Designing a minibinder for a Eubacteriales antirepressor

The target is an antirepressor from Eubacteriales, possibly a single domain of it: MKRDLKVTGTTEILGIEVPVIEGGFGSNQKVMLSKTIAEIHDTEVKHINELINSNIDEFEEGVDIVDLKVVDTIDYNLENLGMNKMQISKSQNIYLLSEQGYMTLVMLMRTNKAKEIRKQIRKQYFAMREIINSDEDLKKELAYKLMVGGIGSIEAHKQLVALETRPLLQKIEKDKDKVEFAETVQRSNDTVDFNAFSKILSNEGIIIGRNKLFELLRNEDVLMTGVNHNQPYQRYVKQGYFKVIEYIKNEKIGFKTVITGKGQQWLIKLFKDNKLNKTA

The starting design is a minibinder of 93 residues: MSKKEVIRKIIKVLEGLKELSPSMSDNIDLVIEVLRRIIGSDDDDKNNKLLRKLIRVLEPAASEMMIFEPKRARYLKELIEELREIIDEEDNS

The site is mostly helical. Binder helices 2 and 3 lie along the target from Q120 to E141, while the end of helix 3 and the residues just after it meet a patch that includes target I13, K30, M32 and Y102. Everything said here about structures and binding outcomes comes from computation, not experiment. Each step makes replacements in the parent sequence, meaning the best design so far, and is compared with it.

1. What happens when S21H and P60Y are made together? Binder S21, in a loop, hydrogen-bonds to target E99, and P60 in helix 3 rests against target Q120, K123 and Q124. The variant is a far poorer predicted binder, so the parent sequence stays. No reliable bound arrangement emerges. Histidine may lose the hydrogen bond, or tyrosine may crowd the target helix, but the two effects cannot be separated.

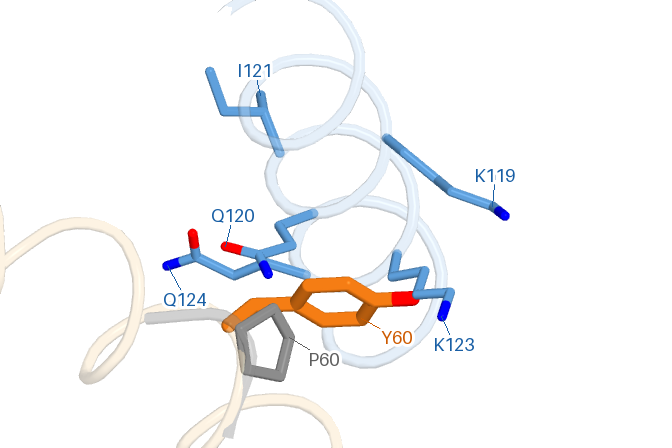
P60Y is laid onto the parent's pose near target Q120, K123 and Q124, with the old side chain gray, the new one orange and target residues blue. In every panel, a dashed line is a polar contact in that particular model; the description keeps to bonds found in a majority of the models.

2. How does the pair V31M and A61E fare? Binder V31 in helix 2 lies against target M128, while A61 in helix 3 only grazes target Q124. The calculation disfavors the pair, and neither replacement is kept. The variant cannot be placed on the target with confidence. Both new side chains are longer and one is charged, so either might fit poorly between the helices.

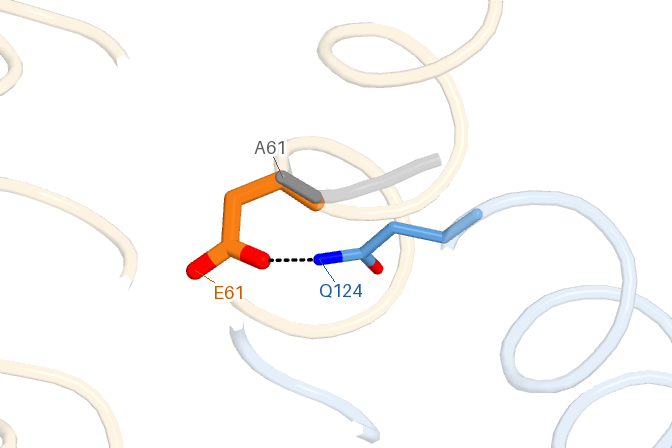
A61E is shown beside target Q124.

3. What does D29Y do? In helix 2, binder D29 makes only faint contact with target K145. The result is a better predicted binder and becomes the parent sequence. Y29 now packs against K145, the binder shifts, and its R37 loses a salt bridge to target D135. An aromatic ring along the hydrocarbon part of a lysine plausibly buries more surface than the short aspartate can.

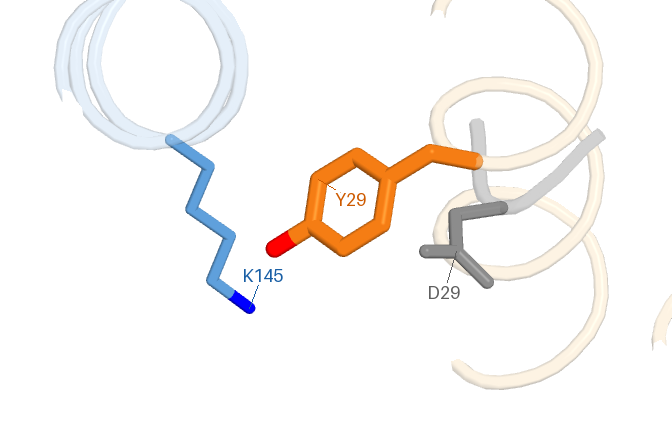
D29Y is shown with target K145.

4. Does a larger ring at the same position, Y29W, change anything? The parent's tyrosine sits against target K145. Predicted binding is about the same, and Y29 stays. The tryptophan reaches target L142 as well as K145 in a shifted pose, which suggests that tyrosine already supplies most of what a ring can offer here.

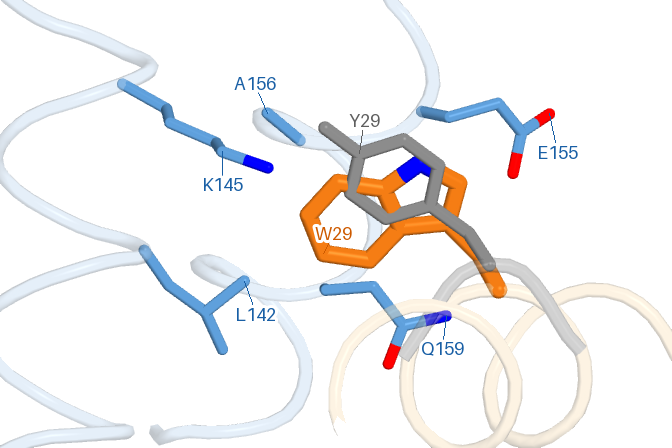
Y29W is shown among target L142, K145, E155, A156 and Q159.

5. What follows from the charge reversal R74E? Binder R74 in helix 4 just brushes target T11 and E12. The calculation has no real preference, so the parent sequence is unchanged. E74 finds no lasting contact, and the pose shifts, with binder E33 no longer near the like charge of target E141. Position 74 seems too peripheral for its charge to matter much.

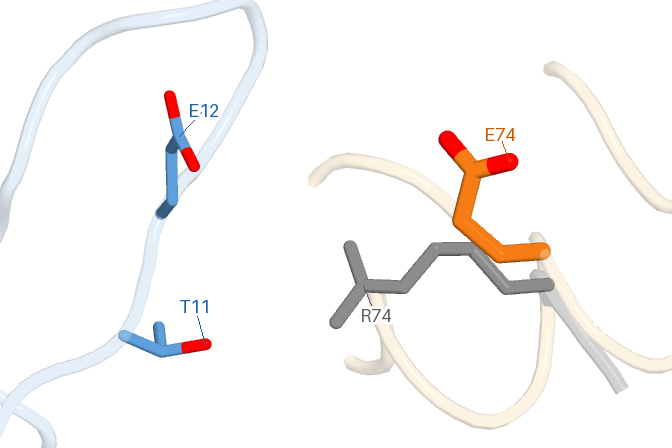
R74E is shown near target T11 and E12.

6. What is the effect of F68E? Binder F68, at the end of helix 3, nestles among target K30, V31, M32, S98, E99 and Y102. This replacement is strongly disfavored by the calculation and is dropped. There is no dependable model of the complex. Glutamate probably fails to fill the space the ring occupies, and it would bring a negative charge close to target E99.

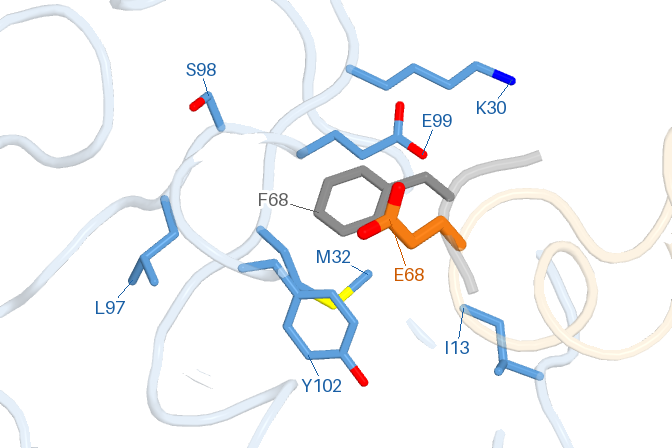
F68E is overlaid on the parent's pose among target K30, M32, S98, E99 and Y102.

7. How do I67W and E69Y, on either side of F68, compare with the parent sequence? Binder I67 in helix 3 contacts target M32, I40 and Y102, and loop residue E69 lies against target K30 and forms a salt bridge with it. The variant is a poorer predicted binder and is set aside. W67 keeps target I40 but trades M32 and Y102 for I13, K113 and I117, while Y69 touches K30 without the charge pairing. As the binder moves, its Y29 gains target L146 and its R37 regains D135, but P60 leaves target K123 and S63 leaves Q120. The cost could come from a bulky ring displacing helix 3, from the lost K30 salt bridge, or from both.

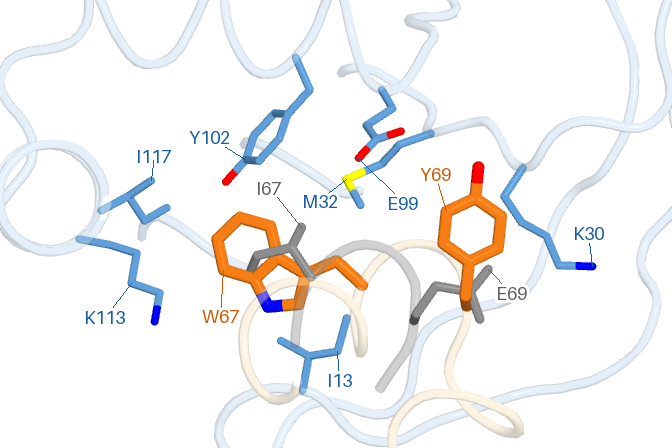
I67W and E69Y are shown with target I13, K30, M32, Y102, K113 and I117.

8. What comes of combining N27I with S63N? Binder N27 in helix 2 scarcely reaches target Q124, and S63 in helix 3 rests on target Q120. The calculation favors this pair, and both replacements join the parent sequence. In a shifted pose, I27 meets target L160, and N63 hydrogen-bonds to Q120 while still packing against it. Binder R72 also comes near the like charge of target K30. Added nonpolar contact and the new hydrogen bond could each help, but neither is tested alone.

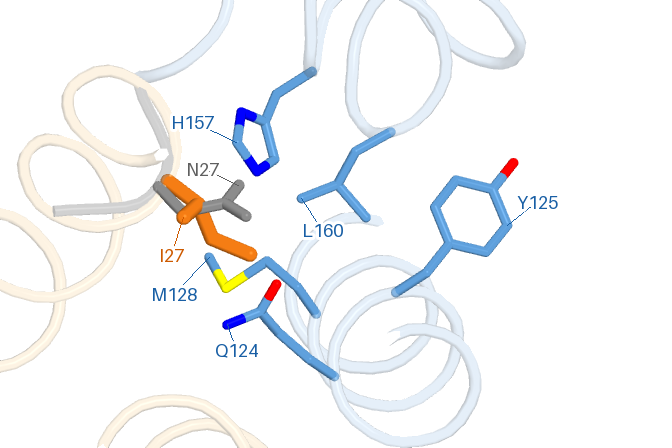
N27I is shown with target Q124, Y125, M128, H157 and L160.

9. What if Y29D restores the starting residue in this new background? Binder Y29 now leans on target L146. A far poorer predicted binder results, so tyrosine is retained. The variant has no trustworthy pose. Together with steps 3 and 4, this suggests that position 29 is better served by a broad ring than by a short, charged side chain.

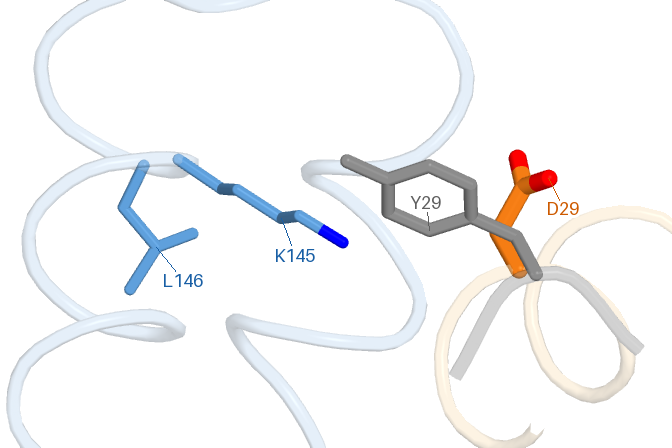
Y29D is shown beside target K145 and L146.

10. How does the design respond to E33M? Binder E33 in helix 2 packs against target K145 and forms a salt bridge with it. The two versions are about level in the calculation, and E33 remains. M33 contacts target L138 and E141 instead. Elsewhere, binder S23 and D26 gain contacts with target E99 and I151 respectively, and Y29 hydrogen-bonds to target E141, while binder R37 and E64 lose their packing on target L138 and I121. The gains and losses may simply cancel.

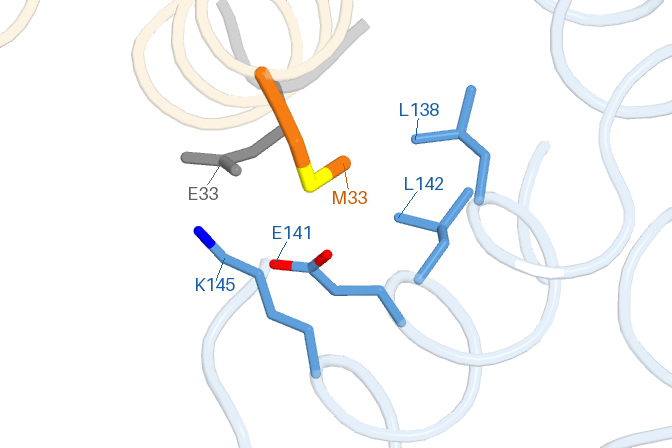
E33M is shown with target L138, E141, L142 and K145.

11. Where do D26K and P70L lead? Binder D26 in helix 2 lightly touches target E155 and H157, and P70 in helix 4 now only skims target T11, E12 and I13. The pair is heavily disfavored by the calculation and is not carried forward. No convincing complex is predicted, and such slight original contacts do not explain so large a drop. One possibility is that proline helps shape the start of helix 4, close to F68.

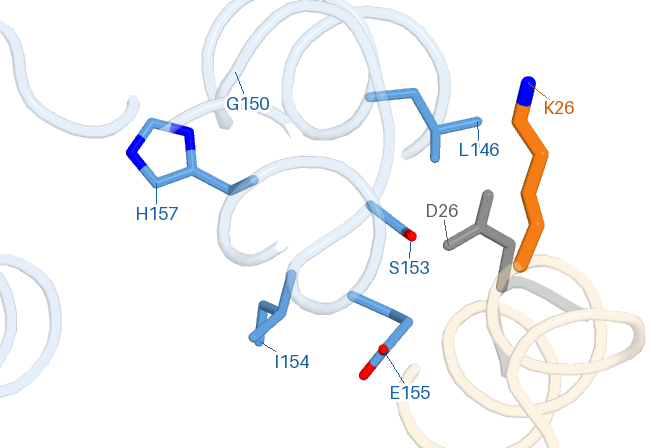
D26K is shown near target L146, S153, I154, E155 and H157.

12. What do L54W and F68N do together? Both lie in binder helix 3, where L54 touches target I131 and F68 occupies the patch around target M32 and Y102. They give a much poorer predicted binder, leaving the parent sequence in place. The bound arrangement is uncertain. Given step 6, losing the phenyl ring could be enough to account for this, so the effect of L54W remains unknown.

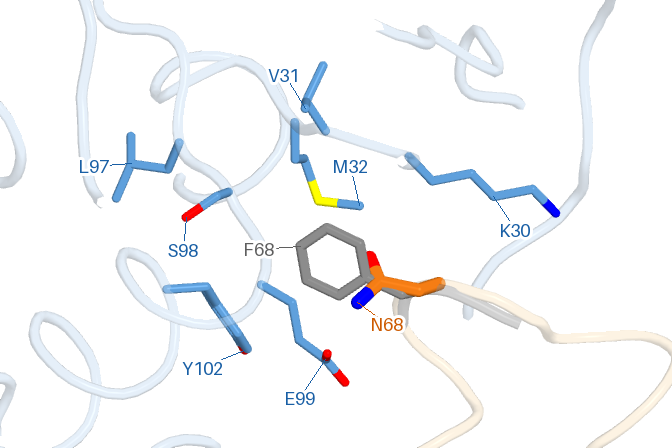
F68N is laid onto the parent's pose among target K30, V31, M32, E99 and Y102.

13. What about F68T on its own? The parent's ring spans target K30, V31 and M32 as well as S98, E99 and Y102. The calculation strongly disfavors threonine, and F68 is kept. Again the binder cannot be positioned reliably. Since threonine is uncharged, repulsion cannot be the whole explanation at this position. The likelier common cause is that glutamate, asparagine and threonine all lack a large nonpolar surface.

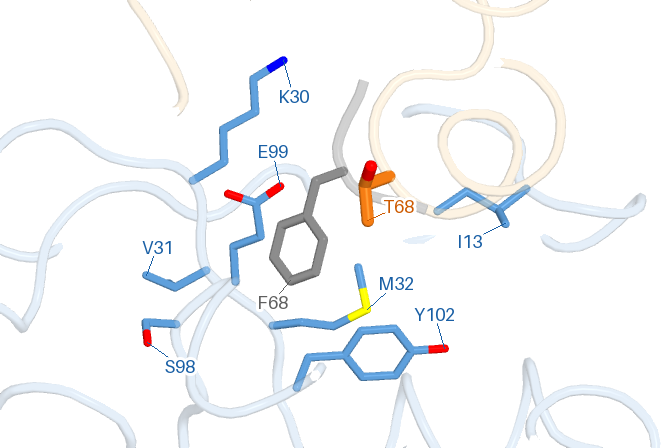
F68T is overlaid on the parent's pose with target I13, K30, M32, E99 and Y102.

14. What changes with E64I? Binder E64 in helix 3 lies against target Q120 and I121. The variant is a far better predicted binder, and the replacement is adopted. I64 keeps both contacts and adds target M103. A branched hydrocarbon probably suits these methionine and isoleucine neighbors, and it avoids the cost of partly burying a charge.

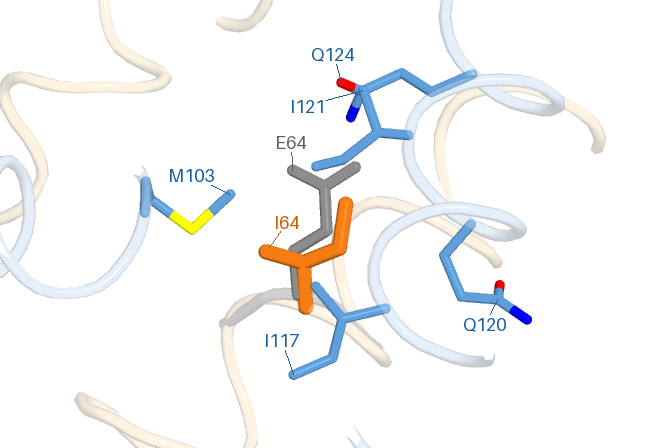
E64I is shown with target M103, I117, Q120, I121 and Q124.

The best design overall carries N27I, D29Y, S63N and E64I, and is a far better predicted binder than the start, with a confidently modelled interface: MSKKEVIRKIIKVLEGLKELSPSMSDIIYLVIEVLRRIIGSDDDDKNNKLLRKLIRVLEPAANIMMIFEPKRARYLKELIEELREIIDEEDNS

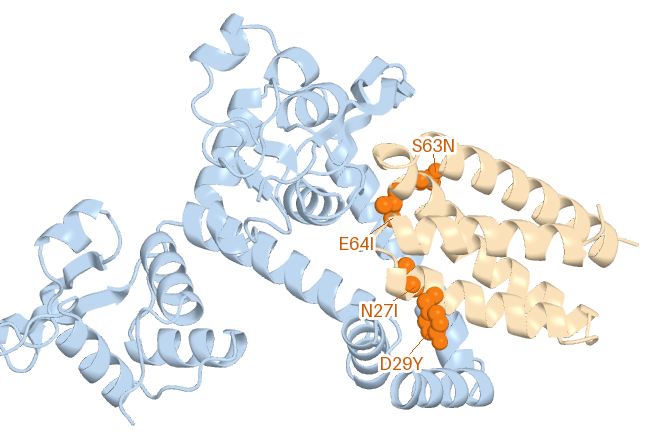
The whole final complex is shown with the target pale blue, the binder pale orange and the side chains that differ from the start as orange spheres.

The predictions favor a binder that presents nonpolar side chains along helix 3. The clearest preferences are phenylalanine at 68, against target M32 and Y102, and isoleucine at 64, against target M103 and I121. In the final model, binder I67 and P60 flank position 64, and binder I27, L30, V34, L50, L54 and V57 extend the nonpolar surface over target M128, I131, L138 and L142, though none of these is tested singly. An aromatic residue is also favored at 29, with tyrosine and tryptophan about equal. Y29 is not among the final model's contacts, however, so its exact role is uncertain.

Around this core, the model places polar binder residues beside matching partners: S21 and S23 with target E99, N63 with Q120, R37 with D135, R56 with E130 and E69 with K30. Binder positions 33 and 74 tolerate the replacements tried. The calculation argues against smaller polar residues at 68, aspartate at 29 and glutamate at 64. It also suggests caution over added bulk where binder helices 2 and 3 already fit closely, although that evidence comes only from paired replacements.